Designing a minibinder against a fungal glycine cleavage system H protein

The target is the glycine cleavage system H protein from Pezizomycotina, a small carrier that shuttles reaction intermediates between enzymes. The binder is a 72-residue minibinder.

Target sequence: MSAAAIRVFTSLRRQAKKYTEEHEWIEVAGDGKTATIGITEYAANALGDVVFVELPAADTDVAAGETIGAVESVKSASDILCPVTGKIVEANTKLEESPKVINESPEEKGWFAKIELADPTELEGLMEKEVYLAKVEEADVES

Starting binder sequence: PPLSEEEIAEYIRQKMKRLMERRRRLGLSPFPSPFTEEELENMEEWLKRQGLEEYDFIVDRMRRRREERRRR

This is the structural model for those sequences.
């Protein structure tokens, strides 16, 4: 089995996360048609103790860059912007019961929403993890 | 001793949970609609009763963000 064949197989399962400058992550599912959205560990740490999460409604059509929800903490609040255009298919309603999951597991159990992609090519404009982390590190040094 | 930030956050989480339960009993959506002014005032009164009125800025922030979204 060639290295190219292995990479195609891996891409059809779960793809590596992509990131926005607004500290959202998106991870495309193995079907290539749906993706999961959340906030990064950096954003969760900057927010501090989360007290409330505003989630999107299922079956909502959204455009890339549109606000789909918000995170409120004791210290601050942040809007969650959708990285891509599509239809919201599920929101993580466990966050209504336990908002601190955002702090405990922001990039796994603390996911916000699942979306059906309208235009997968929009993912090409998003950052890989290493690029995102470099930008975050650069911002911390300047502050 | 004064409450830690984590203890205050847990207090507020429990209040938010009760507010969402009330919305469900009244047949209202648990989200994504913004909190009503009545709900925000209830939060402010609750904070005062708990001796936590120094955290009223959280309610004011929710108000401001609601108003910002309406300017489209």
């Amino acid at each position: 089995m060639s290295a190219a064949a292995i990479r195609v197989f891996t891409s059809l399962r779960r793809q590596a996360k992509k990131y926005t400058e607004e500290h959202e992550w998106i991870e495309v599912a193995g079907d290539g048609k749906t993706a999961t959205i959340g906030i990064t560990e950096y954003a969760a740490n900057a927010l501090g103790d989360v007290v409330f999460v505003e989630l999107p409604a299922a079956d909502t059509d959204v455009a890339a860059g549109e606000t789909i929800g918000a995170v409120e903490s004791v210290k601050s609040a942040s809007d969650i912007l959708c990285p891509v255009t599509g239809k919201i298919v599920e929101a993580n309603t466990k966050l209504e019961e336990s908002p601190k999951v955002i702090n405990e597991s922001p990039e796994e159990k603390g996911w916000f929403a699942k979306i059906e992609l309208a235009d997968p090519t929009e993912l090409e404009g998003l950052m890989e993890k290493e690029v995102y982390l470099a930008k975050v590190e650069e911002a911390d040094v300047e502050s | 001793p004064p409450l830690s930030e984590e203890e205050i956050a847990e207090y507020i989480r429990q209040k938010m949970k009760r507010l969402m339960e009330r919305r469900r009993r009244l047949g209202l959506s648990p989200f994504p609609s913004p909190f009503t002014e009545e709900e925000l005032e209830n939060m402010e009164e609750w904070l005062k009763r708990q001796g936590l009125e120094e955290y009223d800025f959280i309610v004011d922030r929710m108000r401001r963000r609601r108003e910002e979204r309406r300017r489209r």

The site centres on two stretches of strand and loop in the target, D49 to E54 and T67 to D79, with E96 to N103 forming a helical edge. It mixes acidic residues such as E54, E72 and D79 with hydrophobic ones such as V51, F52 and V74.

All structures, outcomes and binding predictions here come from computation, not measurement. Each mutant is built on and compared with the baseline, the best design so far. Substitutions are always in the binder, and a mutant that underperforms is discarded.

1. E6→I with F35→E underperforms the starting design by a wide margin in silico. E6, in helix 1, only grazes target D49, while F35, in a loop, rests on target F52. The mutant has no reliable pose. Trading an aromatic contact for a charge is a plausible cause, but the two effects cannot be separated.

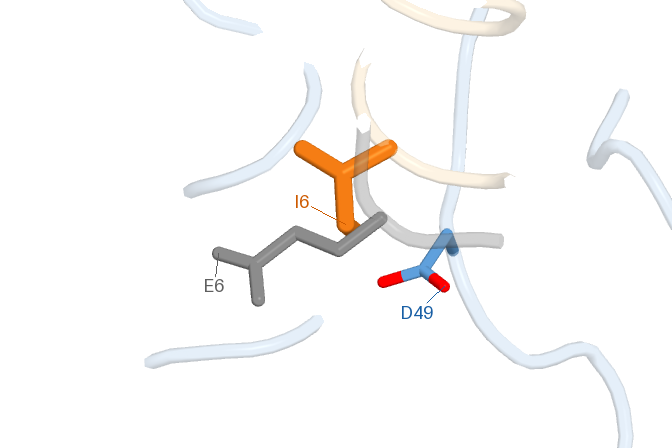
E6→I near target D49, overlaid on the baseline pose, with the old side chain gray, the new one orange and target residues blue. In every panel, a dashed line is a polar contact in that particular model; the text goes by what most predictions agree on, which may be fewer bonds.

2. M62→N falls far below the baseline in silico. The flexible, nonpolar methionine in helix 3 lies against target E72. With asparagine the model finds no convincing placement, suggesting that a short polar amide suits this position poorly.

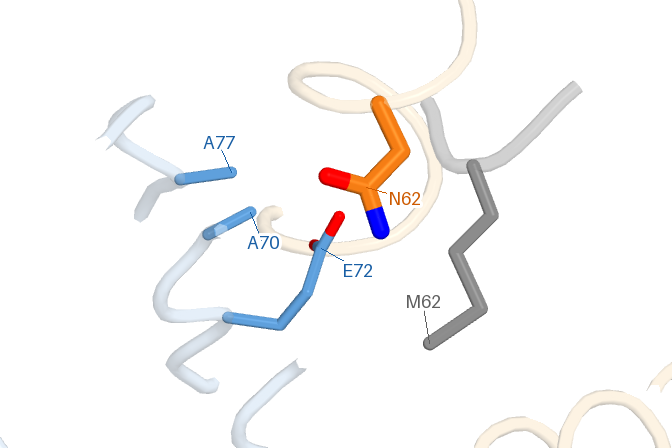
M62→N overlaid on the baseline pose, with target A70, E72 and A77.

3. R61→F underperforms in silico. This helix 3 arginine forms a salt bridge with target E72, hydrogen bonds to the backbone of target S73 and S76, and lies against target S76 and A77. Phenylalanine offers neither charge nor side-chain hydrogen bond donors, which may be why the pose becomes uncertain.

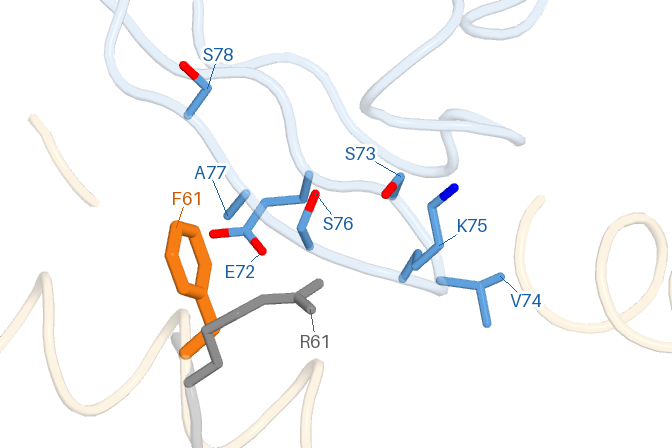
R61→F overlaid on the baseline pose, beside target E72 to S78.

4. Together, R13→L and R69→Y underperform heavily in silico. R13 in helix 1 hydrogen bonds to the backbone of target V50 and leans on target V51, P99 and K100. R69 in helix 3 forms salt bridges with target E54 and D79. Neither replacement is charged, and no dependable pose emerges, though either could be responsible.

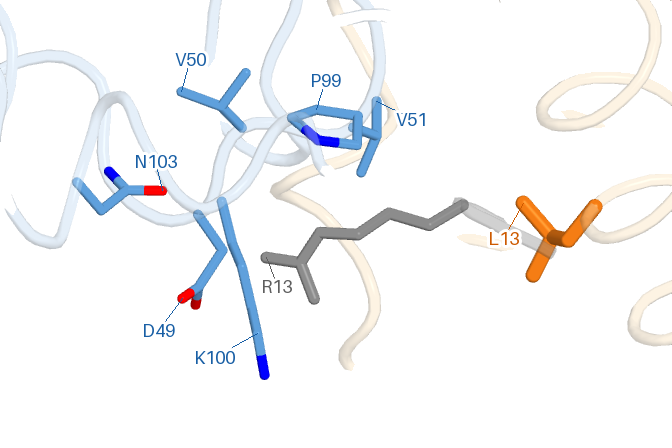
R13→L overlaid on the baseline pose, among target V50, V51, P99 and K100.

5. F31→S outperforms the baseline in silico and takes its place. The loop phenylalanine sits against target L55, P56, T93 and E96, whereas serine only brushes target V53, L55 and E96. Meanwhile, binder M20 gains contact with target E96. Removing the ring may let the binder settle more comfortably, so a side chain with extensive contacts is not necessarily helpful.

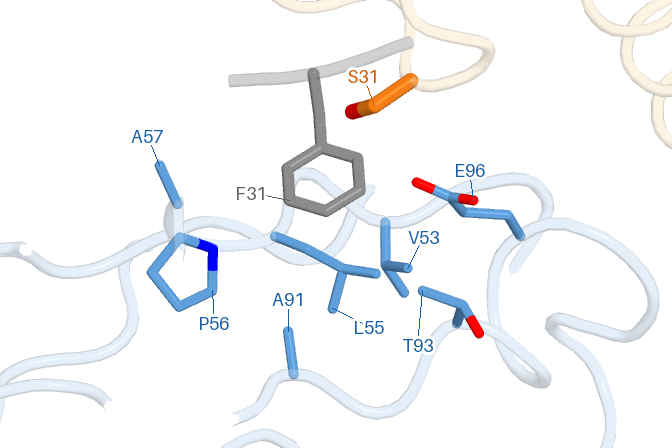
F31→S with target V53, L55, P56, T93 and E96.

6. The pair E5→L and M20→N underperforms in silico. In helix 1, leucine removes the like-charge pairing of E5 with target D49, but hardly reaches that residue or target V74. Further along, asparagine replaces methionine's packing against target E96 with a hydrogen bond to its backbone. Both changes look reasonable, and the contacts do not clearly explain the decline.

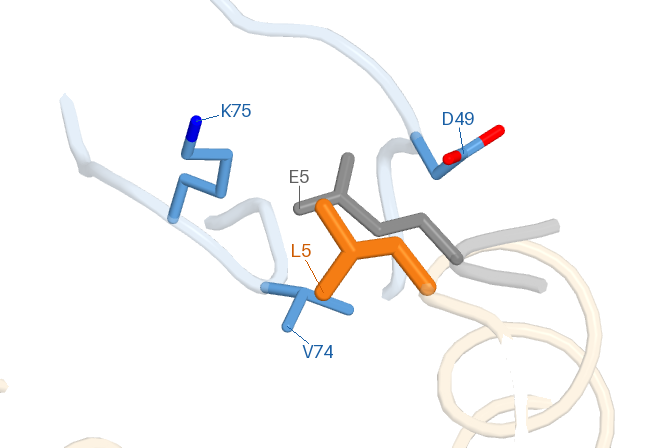
E5→L near target D49, V74 and K75.

7. E6→N with M62→A also underperforms in silico. Position 6 stays at the fringe, near target D49, and A62 touches target F52 where methionine touched target E72. Binder R13 gains a salt bridge to target D49, but binder S33 loses its hydrogen bond and packing with target E54. Like asparagine, alanine may be too short at position 62, although it is not tested alone.

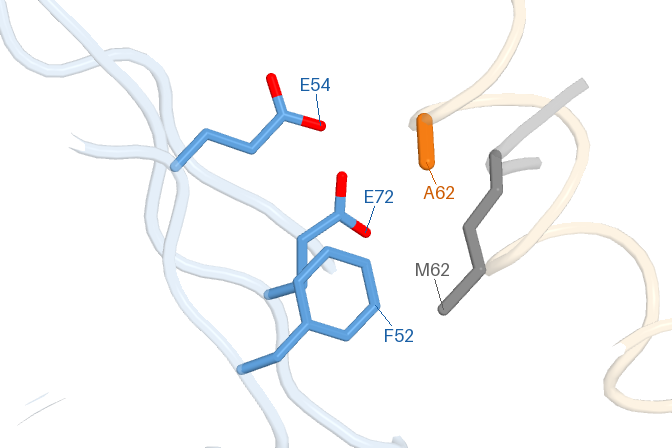
M62→A with target F52, E54 and E72.

8. With Y55→R, the mutant underperforms in silico. The loop tyrosine covers target V74, while arginine finds no stable partner. Binder I8 picks up contact with that valine, apparently without making up the loss. The ring probably suits this hydrophobic spot better than a flexible, charged chain.

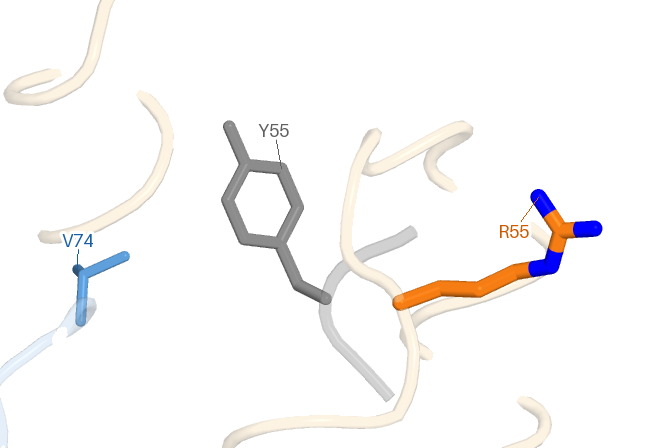
Y55→R beside target V74.

9. P30→M combined with R69→W trails the baseline in silico. The loop proline's light touch on target E96 disappears. Tryptophan gives up the salt bridges to target E54 and D79 and merely skims target E54 and T67, while binder S33 loses its hold on target E54. Lost charge pairing is a likely contributor, as it may be with R69→Y, but both mutants carry another substitution.

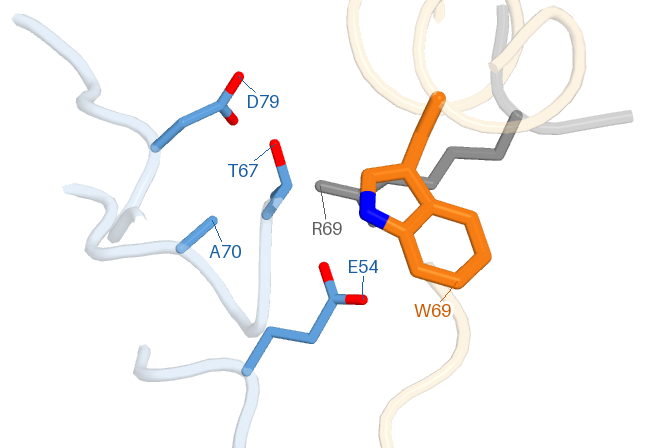
R69→W with target E54, T67, A70 and D79.

10. P34→Q with E41→R outperforms by a wide margin in silico and becomes the baseline. Neither position, in the loop and helix 2 respectively, has steady contact with the target before or after. Elsewhere, binder R24 gains a salt bridge to target E96 and binder P32 settles against target E54, while binder S33 and F35 stop packing against target E54 and F52, respectively. A freer loop or a more positive charge near an acidic target could help, but the contacts establish neither explanation.

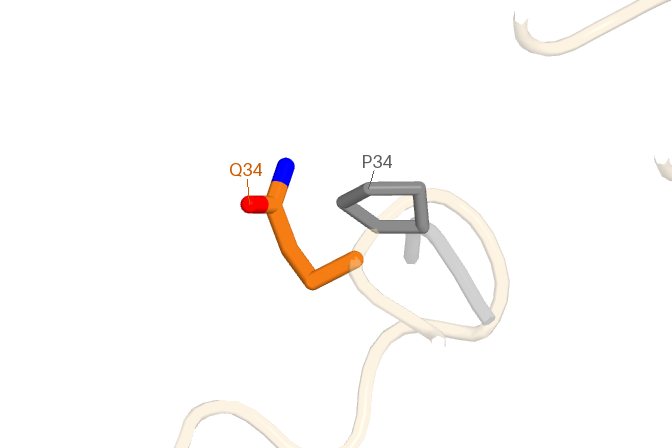
P34→Q, with no target residue close enough to be drawn.

11. R13→W plus S33→Y underperforms in silico. Tryptophan spreads over target V51, F52, E96, E97 and P99, but lacks arginine's hydrogen bond to the backbone of target V50. In the loop, serine scarcely meets target E54, whereas tyrosine lies across target F52, E54, A70 and E72 and hydrogen bonds to the last. Binder M20 and P32 lose contact with target E96 and E54, respectively, so the large rings may be displacing useful interactions.

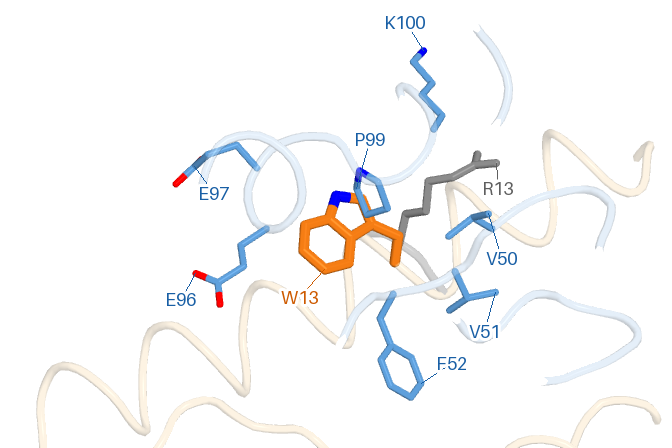
R13→W among target V50, V51, F52, E97 and P99.

12. R13→K with R61→Q underperforms severely in silico. Lysine keeps the charge and the packing against target V51 and P99, but not the bond to target V50. Glutamine retains only contact with target A77, losing the salt bridge and backbone hydrogen bonds. Binder A9, R24 and P32 lose contacts too. Arginine's branched guanidinium group may provide a bonding geometry that neither replacement matches.

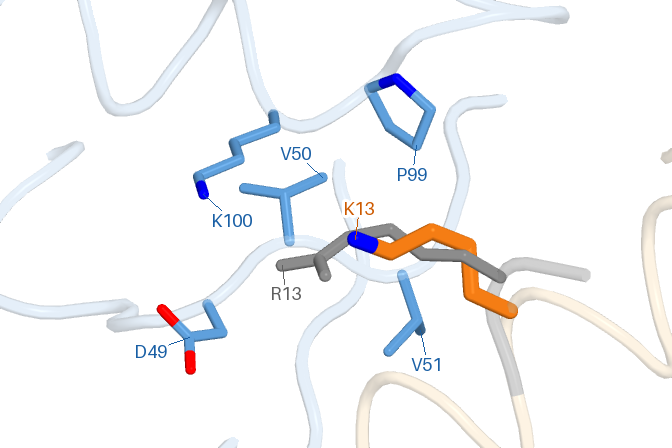
R13→K with target D49, V50, V51, P99 and K100.

13. R13→H and M62→F together land far below the baseline in silico. Histidine touches target P99 and hydrogen bonds to the backbone of target V51 and E97 instead of target V50. M62 now rests on target F52, and phenylalanine extends that contact to target E54 and E72. Binder E6 also approaches the like-charged target D49. A shifted hydrogen bond or a rigid ring between carboxylates could account for the drop.

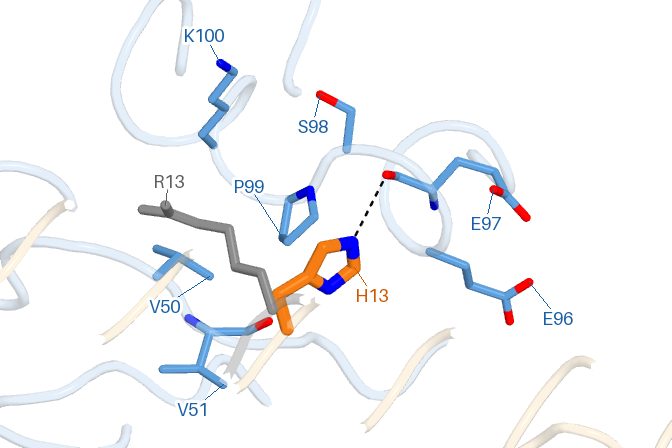
R13→H with target V50, V51, E97 and P99.

14. I12→V with F57→Y outperforms in silico, giving a new baseline. In helix 1, the smaller valine preserves contact with target V51. In helix 3, phenylalanine hardly reaches target V74, but tyrosine packs against it and hydrogen bonds to its backbone. Binder E5 also regains contact with target V74. The added hydroxyl is an appealing explanation, though valine may contribute.

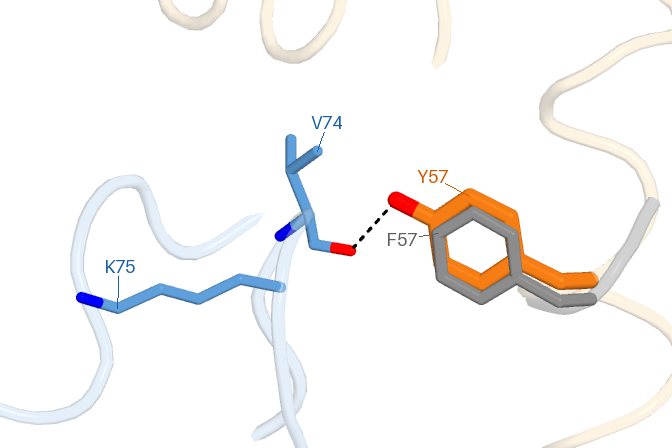
F57→Y beside target V74 and K75.

15. R65→Y underperforms sharply in silico. From helix 3, arginine forms salt bridges with target E72 and D79 and rests on target A77. The tyrosine mutant cannot be placed with confidence, suggesting that this acidic patch needs a long, positive side chain.

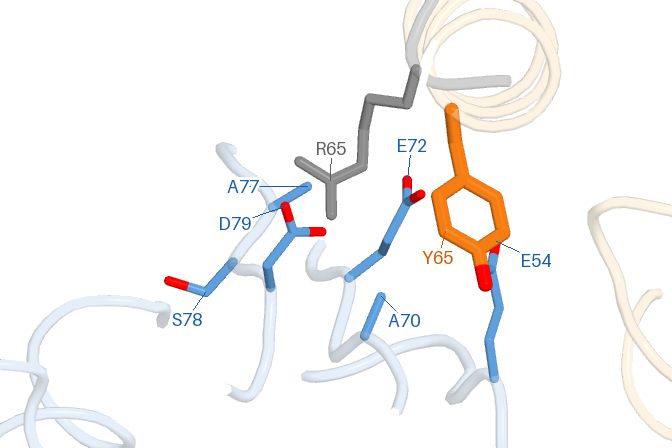
R65→Y overlaid on the baseline pose, with target E54, E72, A77 and D79.

16. E6→D with Y55→L underperforms in silico. Aspartate puts a negative charge close to target D49, which glutamate only grazes. Leucine fails to keep tyrosine's contact with target V74, and binder E5 loses that contact too, although binder S33 gains a hydrogen bond to target E54. Alongside Y55→R, this hints that position 55 needs the ring's shape as well as nonpolar surface.

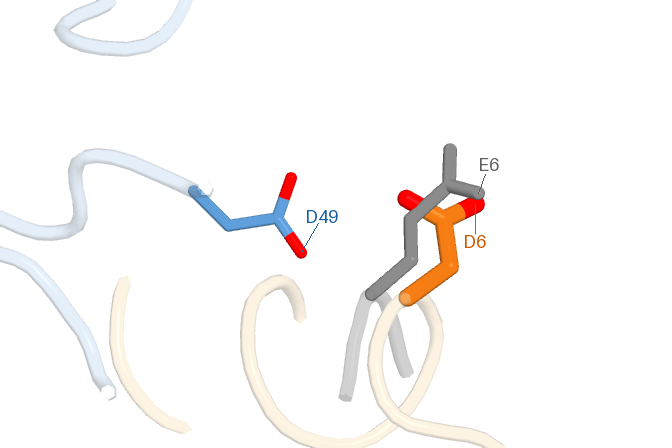
E6→D near target D49.

17. P32→E leaves the design far behind the baseline in silico. The loop proline nestles against target F52 and E54, and with glutamate no trustworthy pose remains. The substitution probably both loosens the loop and brings a repelling charge toward target E54.

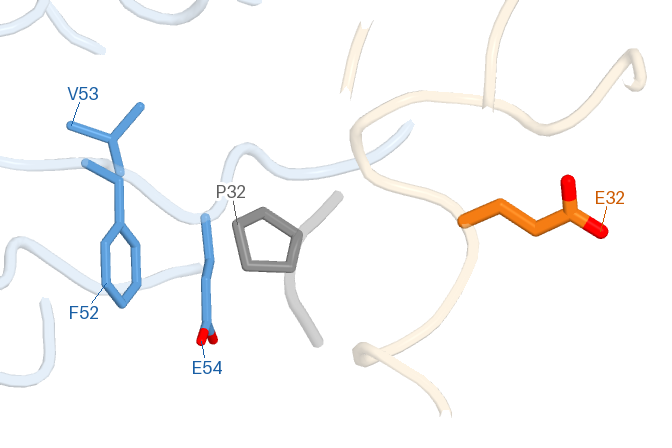
P32→E overlaid on the baseline pose, with target F52, V53 and E54.

The best design is mutant 14, which carries I12→V, F31→S, P34→Q, E41→R and F57→Y. It far outperforms the starting design in silico, and its interface is predicted with confidence.

Final binder sequence: PPLSEEEIAEYVRQKMKRLMERRRRLGLSPSPSQFTEEELRNMEEWLKRQGLEEYDYIVDRMRRRREERRRR

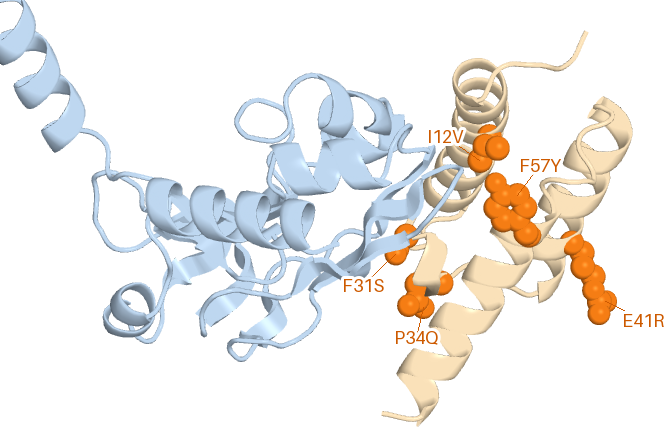
The final complex, with the target pale blue, the binder pale orange and side chains that differ from the start as orange spheres.

For this target, the predictions favor arginines along helix 3 facing the acidic patch: binder R61 reaches target E72 and nearby backbone, R65 reaches target E72 and D79, and R69 reaches target E54 and D79. In helix 1, they favor R13 for its bond to the backbone of target V50, with R24 pairing with target E96. The evidence is most direct for R61 and R65, since R13 and R69 change only alongside other residues.

Around these charges, the preferred design sets V12 against target V51, and M16, P32 and the flexible M62 against target F52. Tyrosines at binder positions 55 and 57 cover target V74. Serine is favored over phenylalanine at binder position 31, and Q34 with R41 is favored as a pair despite making no steady contact.

The predictions argue against replacing the interface arginines with aromatic or shorter residues, putting an acid at position 32, shortening M62 or removing the ring at position 55. Bulk added simply to touch more of the target is not rewarded in these mutants.